The target is a HicB-like antitoxin of toxin-antitoxin system domain-containing protein from the Patescibacteria group, possibly a single domain of it.

Target sequence: MVKQLILTTKIWKEGRWFVAYSPEFEVASQGKTKEEAEKNLKIAINLFLETAKKKGTLLQILKESGFIKEKNDWLMPSIIIFPFEVKV

Starting nanobody (VHH), numbered sequentially along the chain: QVQLQESGGGLVQAGSSLRLACAATGSIIRIIRMGWYRQAPGKQRGMVAIIRSDGSTKYADSVKGRFTISRDNAKNTVYLQMNSLKPEDTATYYCHAYLLSADDVYGFSQDYWGQGTQVTVSS

The predicted pose of the binder on its target:
């Protein structure tokens, strides 16, 4: 069984709302603060994963999200953050 | 209060084209993805085409090369151009959106569905 996953979160402000987004599962949340948006994202991810487990699609979803099963562990996909100059 | 309004369905002959539109309205913070699903009598609702916020698309194998999904972000509207229609494309076509609404009580993204528009393709 999967015990812990390492996930990424992108957080930004849209108007008066903070938005939190999980690129791996394409789930989003909002809150009046960053902390509230993050809390709501964790709740949404748990519900998403519980649904996938009930449907029997959890392992396929993890593979499609780039996780690699190594024995009893799921290895996080490579994540690279780099500066990129654009003319705006 | 999010509403999805479909339009553009109808009765056409095989080989014809149709263009479906779906406009999303309401207190929308961000659309994550929109798309089209279809359901024929006695069958389960199936994915036809999806467009994500980054512009990437996905199609069912049965419509690849014939159907094209596109969007107008200024209007929160997606379109499905359906070319070379076949009788087996006959179905009710449902607009789908996965989005964040300012009015959502749980504070996270949810699925929304339109009422559906009928597409009938005669031989």
């Amino acid at each position: 069984m999967v015990k812990q996953l390492i996930l990424t979160t992108k957080i930004w402000k849209e108007g008066r709302w903070f938005v939190a987004y999980s690129p791996e599962f394409e789930v989003a949340s909002q809150g009046k603060t960053k902390e509230e948006a993050e809390k709501n994202l964790k709740i949404a991810i748990n519900l998403f994963l519980e649904t996938a487990k009930k449907k029997g699609t959890l392992l396929q979803i993890l593979k499609e999200s780039g996780f690699i099963k190594e024995k009893n562990d799921w290895l996080m996909p490579s994540i690279i953050i780099f500066p990129f100059e654009v003319k705006v | 209060q999010v509403q999805l309004q479909e339009s553009g369905g109808g009765l056409v002959q095989a080989g014809s084209s149709l263009r479906l539109a779906c406009a999303a309205t309401g207190s929308i913070i961000r659309i994550i993805r929109m798309g089209w699903y279809r359901q024929a009598p006695g069958k389960q609702r199936g994915m036809v085409a999806i467009i994500r916020s980054d512009g990437s698309t996905k199609y069912a194998d049965s419509v690849k090369g014939r159907f094209t999904i596109s969007r107008d972000n200024a209007k929160n509207t997606v379109y499905l151009q359906m070319n070379s229609l076949k009788p087996e494309d006959t179905a009710t076509y449902y607009c789908h959106a996965y989005l964040l609404s300012a009015d959502d009580v749980y504070g996270f993204s949810q699925d929304y569905w339109g009422q559906g528009t009928q597409v009938t393709v005669s031989s």

All structures and binding changes here are computational predictions, not experimental observations.

With R30K+L100Q in place, the binder is predicted to fall far short of the starting design, which remains the template. In the template, R30 of CDR1 rests on target W12 and forms a salt bridge with target E14, while L100 of CDR3 covers the target's strand residues V19, A28 and S29. The mutant cannot be placed reliably. Lysine keeps the charge, so the likelier problem is a polar amide on a largely nonpolar patch.

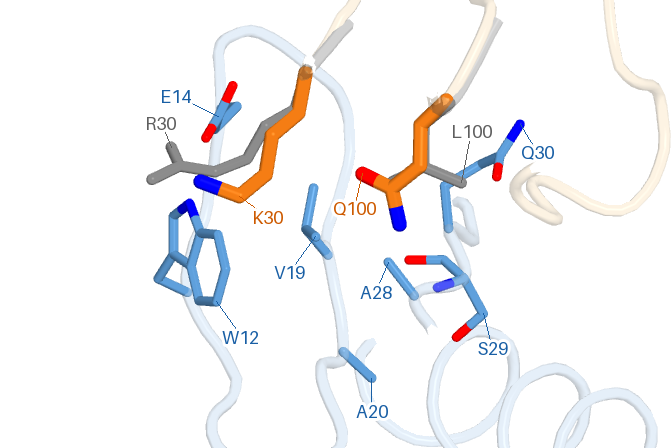
R30K+L100Q laid onto the template's pose near target W12, E14, V19 and A28, with old side chains gray, new ones orange and target residues blue. Here and below, any dashes link polar atoms that lie close in one sampled model; the text goes by what most predictions agree on, which may be fewer bonds.

The model suggests that R30S+Y106L leaves affinity about where it was, and the template is kept. Serine gives up the salt bridge and only grazes target W12 and E14. CDR3 position 106 just brushes target N40 as either tyrosine or leucine. The arginine's charge therefore looks dispensable.

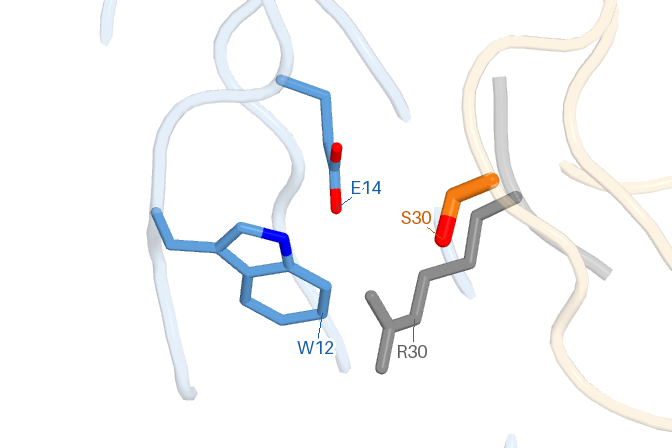
R30S beside target W12 and E14.

Introduce R33A+A102V and the prediction is a steep decline in binding. Alanine cannot make the salt bridge from CDR1 R33 to target E26, and valine adds a branch where CDR3 A102 lies against target W17. No dependable pose emerges, so lost charge and possible crowding cannot be told apart.

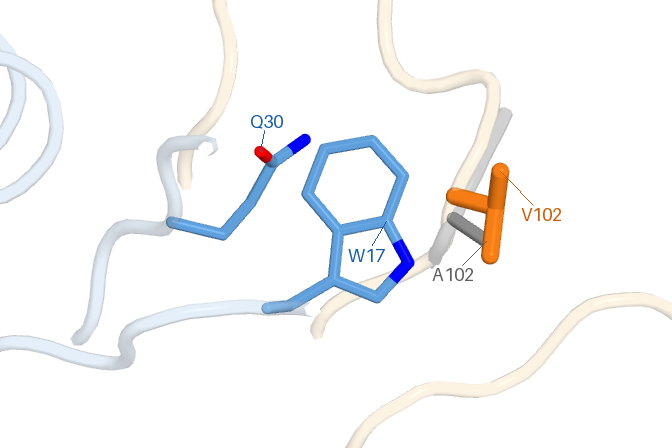
A102V beside target W17 and Q30.

Under R52N+G107Y, interaction with the target is expected to be strongly disfavoured. CDR2 R52 also forms a salt bridge with target E26, which neutral asparagine cannot replace. CDR3 G107 hydrogen-bonds to target Q30 backbone to backbone, a close approach that may not suit a large ring. The mutant's placement is too uncertain to check either idea.

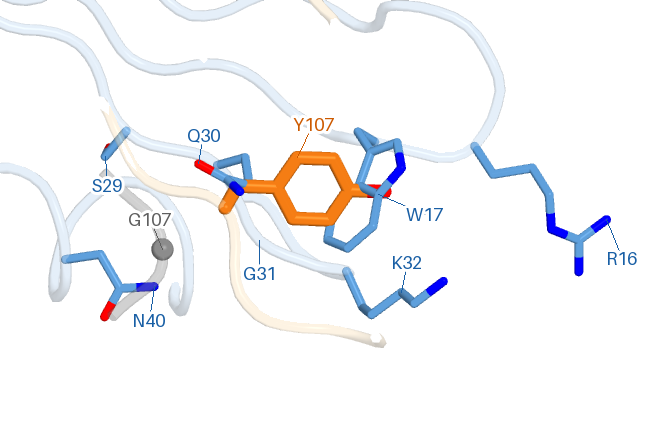
G107Y laid onto the template's pose near target S29, Q30, G31 and N40.

Introducing I32M+L100H sharply lowers predicted affinity. CDR1 I32 sits against target A28, next to the patch that binder L100 covers. Methionine is longer and more flexible than isoleucine, and histidine brings a polar ring to that patch. The model finds no convincing arrangement, and either replacement could be responsible.

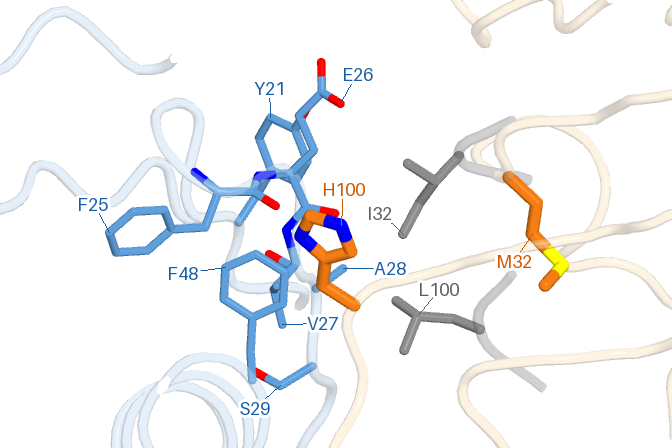
I32M+L100H laid onto the template's pose near target Y21, E26, V27, A28 and S29.

With R52T+L100F in place, the modelled binder badly underperforms the template and again has no trustworthy pose. Threonine removes the positive charge facing target E26. Phenylalanine keeps position 100 hydrophobic, but its flat ring may fit over target V19, A28 and S29 less well than leucine does.

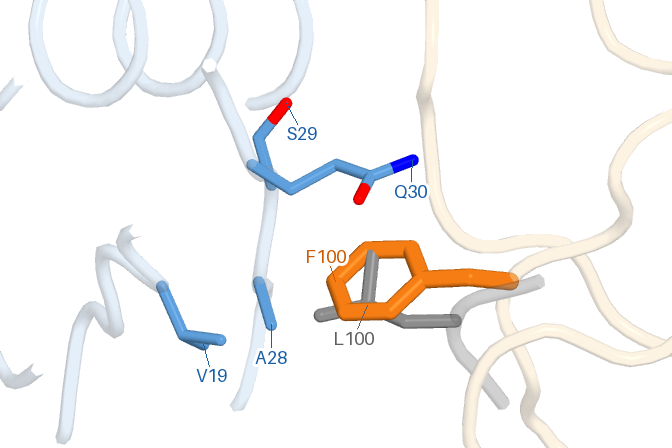
L100F beside target V19, A28, S29 and Q30.

The model suggests that I29V+F108L leaves affinity roughly unchanged, so neither replacement is carried forward. In CDR1, valine retains isoleucine's contacts with target W17 and Q30. In CDR3, F108 lies against target S29 and the helix residues A44 and L47, and hydrogen-bonds to the backbone of target Q30. Leucine loses that bond and meets target N40, I43 and A44 instead. Binder A102 leaves target W17, while binder Y98 reaches target V27. A smaller hydrophobic group appears adequate against the helix.

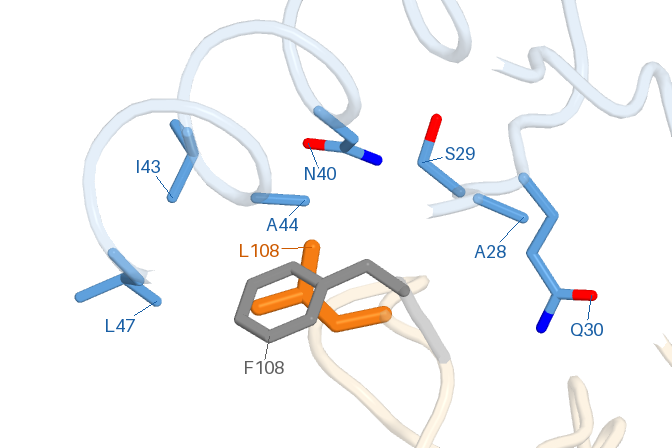
F108L beside target S29, N40, I43, A44 and L47.

Introduce L100S+F108P and the model gives a large drop in binding, with no credible placement. Serine is too small to cover target V19, A28 and S29 as leucine does. Proline has little reach toward the target helix and lacks a backbone NH. Together they probably strip away much of CDR3's hydrophobic contact.

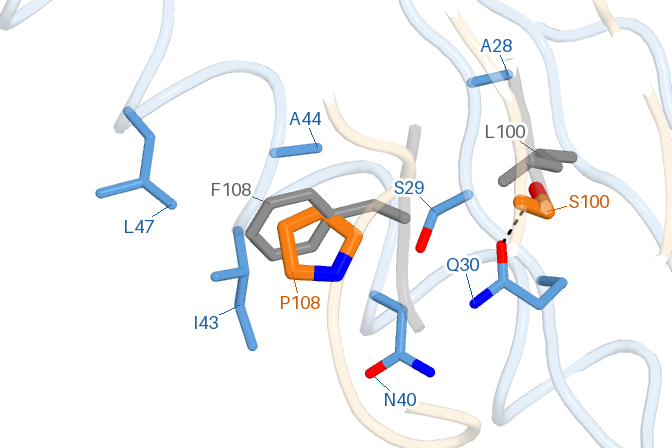
L100S+F108P beside target A28, S29, Q30, A44 and L47.

Under I29W+R30I, the predicted interaction is disfavoured. Tryptophan keeps the contacts with target W17 and Q30, adds E14 and V19, and hydrogen-bonds to Q30. Isoleucine at binder position 30 trades the salt bridge for contact with target W12 and Y21. Meanwhile binder I32 slides from target A28 toward Y21, E26 and V27, and binder A102 loses target W17. The bulky indole may win its contacts by displacing its neighbours.

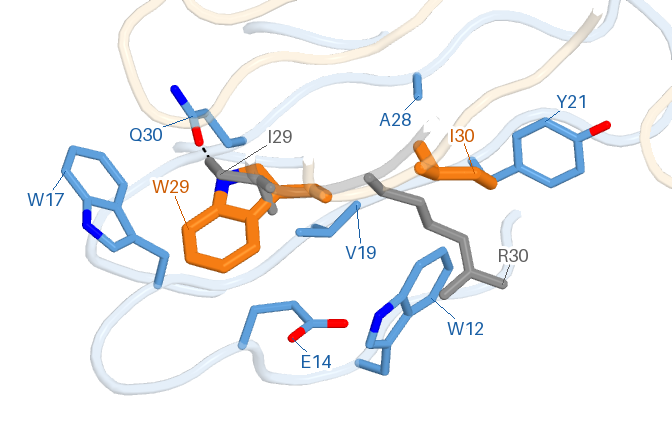
I29W+R30I beside target W12, E14, W17, V19, Y21 and Q30.

Introducing R33G+F108W lowers computed affinity. Glycine loses the salt bridge to target E26 and makes no lasting contact. Tryptophan spreads further along the target helix, adding N40 and I43, but drops the hydrogen bond to target Q30, and binder I32 comes off target A28. The broader coverage does not seem to offset these losses.

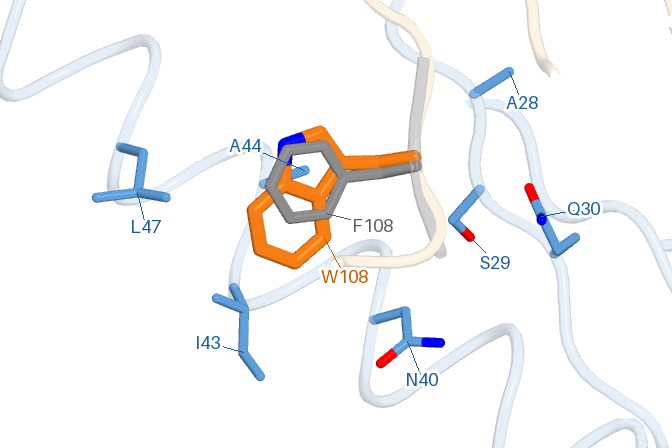
F108W beside target S29, N40, I43, A44 and L47.

With I32F+S109I in place, the binder is predicted to underperform the template, and its pose is unresolved. Both original residues touch target A28, and CDR3 S109 also hydrogen-bonds to that residue's backbone, partly through its own main chain. Enlarging both side chains may crowd this strand pairing.

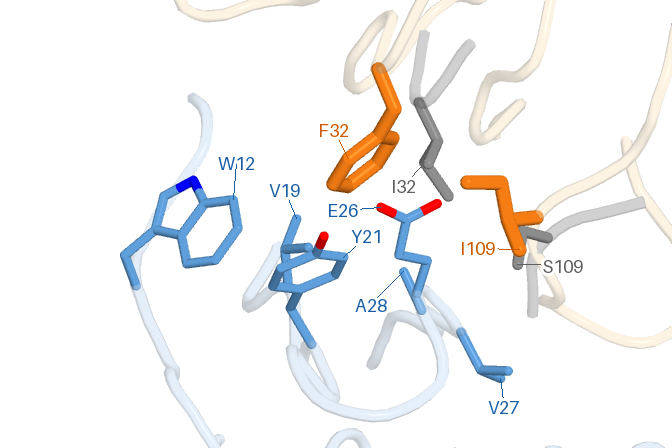
I32F+S109I beside target V19, Y21, E26, V27 and A28.

The model suggests that R30L+A102P leaves affinity higher than before, and this mutant becomes the template. Leucine gives up the salt bridge to target E14 but stays against target W12, a suitable partner for an aliphatic group. Proline keeps alanine's contact with target W17 and may also stiffen CDR3. Binder I29 now reaches target E14, and binder L100 reaches target Q30. Neither replacement is tested alone, so the gain belongs to the pair.

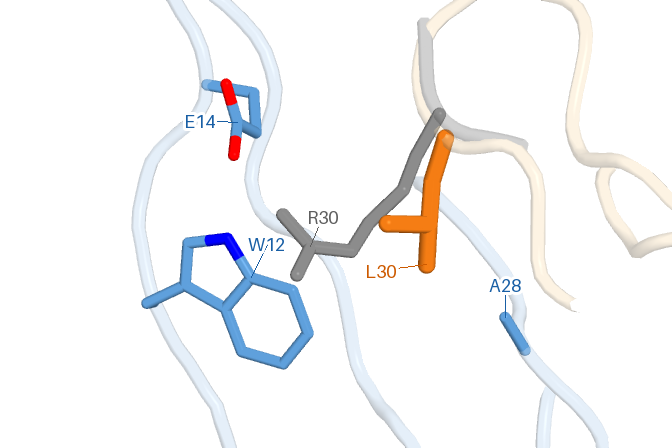
R30L beside target W12, E14 and A28.

Introduce L100M+G107I and the expected result is a severe decline in binding. Methionine touches the same target residues as leucine. Isoleucine keeps the backbone bond to target Q30 and adds contact with target N40. Binder S101, however, loses its hydrogen bond to target Q30. The loop may be strained, though these modest contact changes do not explain so large a fall.

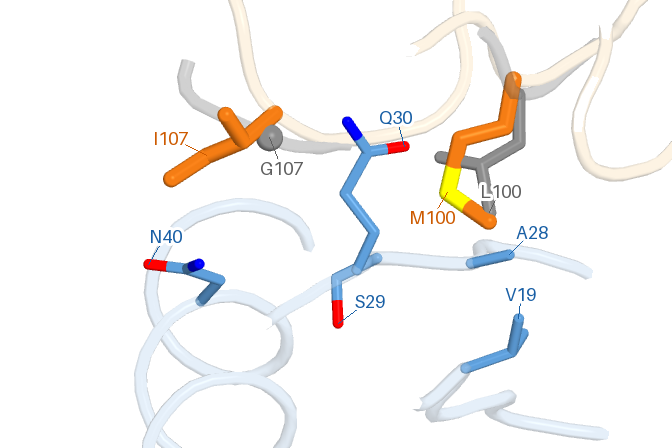
L100M+G107I beside target V19, A28, S29, Q30 and N40.

Under L100F+F108Y, interaction is predicted to be heavily disfavoured. Phenylalanine covers the same target residues as leucine, while tyrosine holds target A44 and L47 but loses target S29. Binder I29 and S101 both let go of target Q30, and binder S109 sits less closely against target A28. Despite new contacts with target Y21 and E26, the larger side chains seem to loosen the fit along the strand.

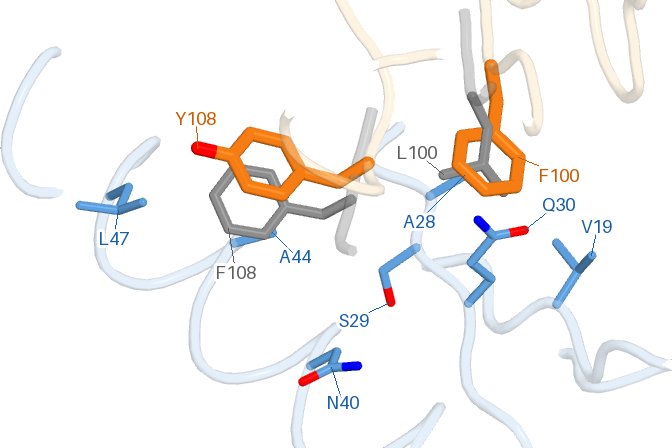
L100F+F108Y beside target V19, A28, S29, Q30, A44 and L47.

Introducing I32L+L99A keeps modelled affinity about the same, and the template stands. Isoleucine only skims target Y21, E26 and A28 in this template, whereas leucine settles against Y21 and A28. CDR3 position 99 makes no consistent contact before or after. Binder R33 exchanges its salt bridge for a hydrogen bond to the backbone of target E26, and binder L100 loses target Q30, so gains and losses may cancel.

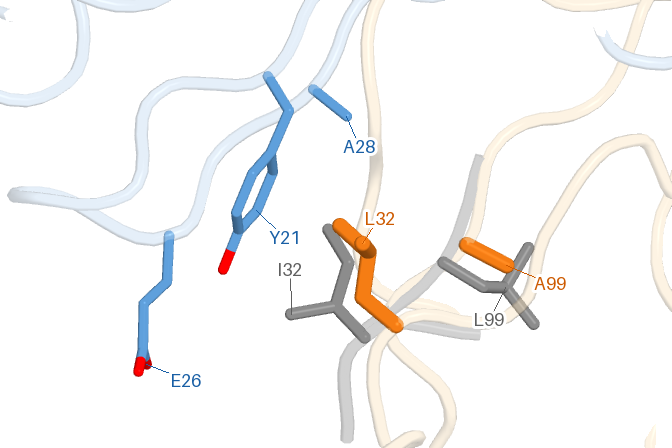
I32L+L99A with target Y21, E26 and A28.

With D104G+S109G in place, the binder is predicted to outbind the template, and both replacements are carried forward. CDR3 D104 has only marginal contact with target Q30, and glycine there has none that persists. G109 sheds serine's side-chain interactions but keeps the main-chain bond to target A28. Binder L30 gains target E14, R33 bonds to the backbone of target E26, and Y98 meets target V27, while F108 leaves target S29. Trimming the loop may let it seat more closely, though the two replacements cannot be credited separately.

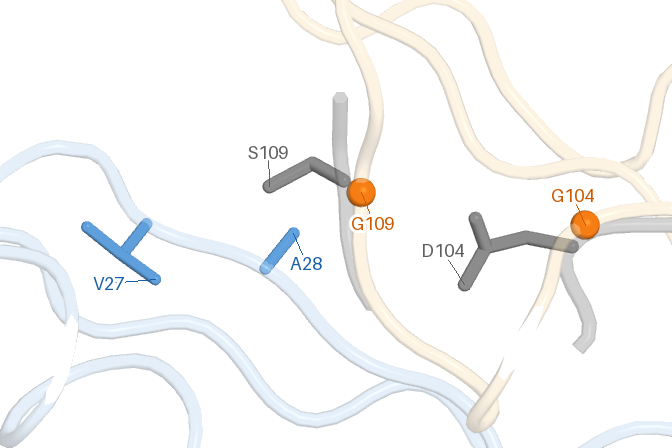
D104G+S109G with target V27 and A28.

The model suggests that S53R+L99G leaves affinity essentially where it was, so the template is retained. Neither position 53 in CDR2 nor position 99 in CDR3 engages the target consistently, before or after. The added positive charge apparently finds no partner.

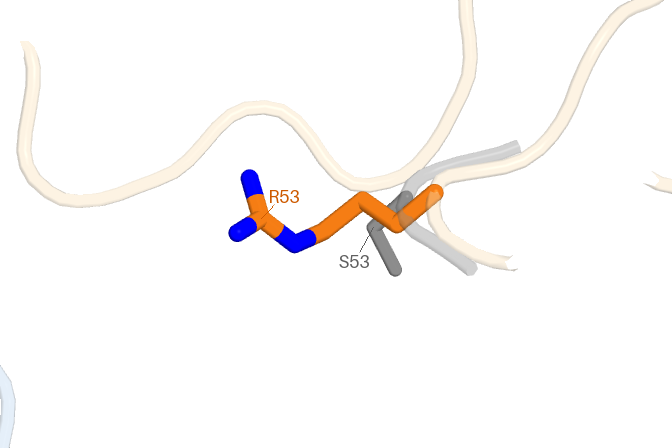
S53R, with no target residue near enough to be drawn.

Introduce L100H+F108G and computed binding falls steeply. Glycine abandons the helix residues N40, I43, A44 and L47 of the target. The pose shifts, taking position 100 from target V19, A28 and S29 over to target L47. Binder I29 and G107 lose target Q30, and binder R52 loses its close fit against target E26. The two hydrophobic side chains probably help hold the binder in register.

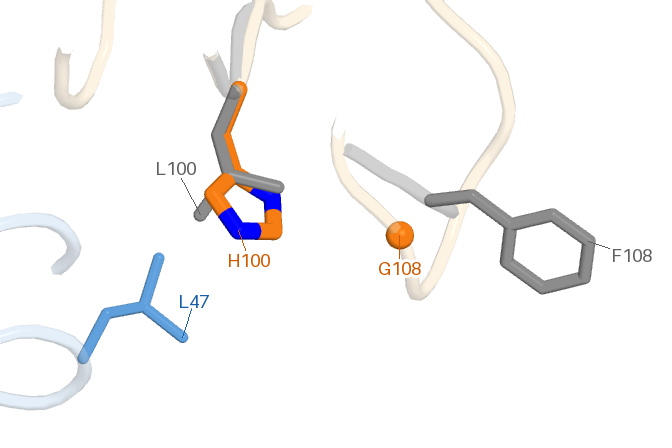
L100H+F108G near target L47, with the old binder laid onto the new pose.

The best design overall carries R30L+A102P+D104G+S109G. It is predicted to bind far better than the starting nanobody, with moderate confidence in the modelled interface.

Final sequence: QVQLQESGGGLVQAGSSLRLACAATGSIILIIRMGWYRQAPGKQRGMVAIIRSDGSTKYADSVKGRFTISRDNAKNTVYLQMNSLKPEDTATYYCHAYLLSPDGVYGFGQDYWGQGTQVTVSS

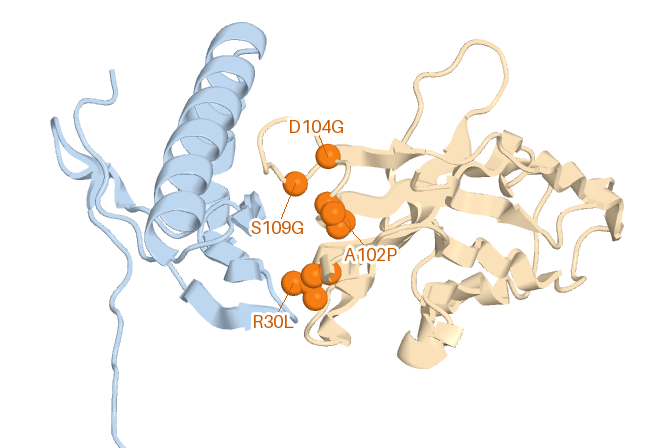
The final complex, with the target pale blue, the binder pale orange and side chains that differ from the start as orange spheres.

The predictions favour a CDR3 that lies close along the target's strand, with backbone hydrogen bonds from binder G107 to target Q30 and from binder G109 to target A28, supported by binder S101 and Y98. Glycine suits positions 107 and 109, and mutants with bulky residues there score worse. Leucine is preferred at binder position 100, over target V19, A28 and S29. Every mutant that replaces it, whether with a polar, aromatic or flexible residue, is predicted to bind far worse, although each also carries a second replacement. Position 108 calls for a hydrophobic group against the target helix: phenylalanine or leucine serves, while mutants with tryptophan, tyrosine, proline or glycine fare worse.

Around that core, the model favours moderate aliphatic side chains at binder positions 29, 30 and 32, facing target W17, W12 and Y21 respectively, and proline at 102 against target W17. Large aromatics at 29 and 32 are best avoided. Arginine is favoured at binder positions 33 and 52, beside target E26, as every mutant lacking either loses predicted affinity, whereas the salt bridge to target E14 appears expendable. Binder position 104 needs no side chain, and positions 53, 99 and 106 tolerate the replacements tried. Extra contacts from a larger side chain bring no predicted gain here when neighbouring residues lose theirs.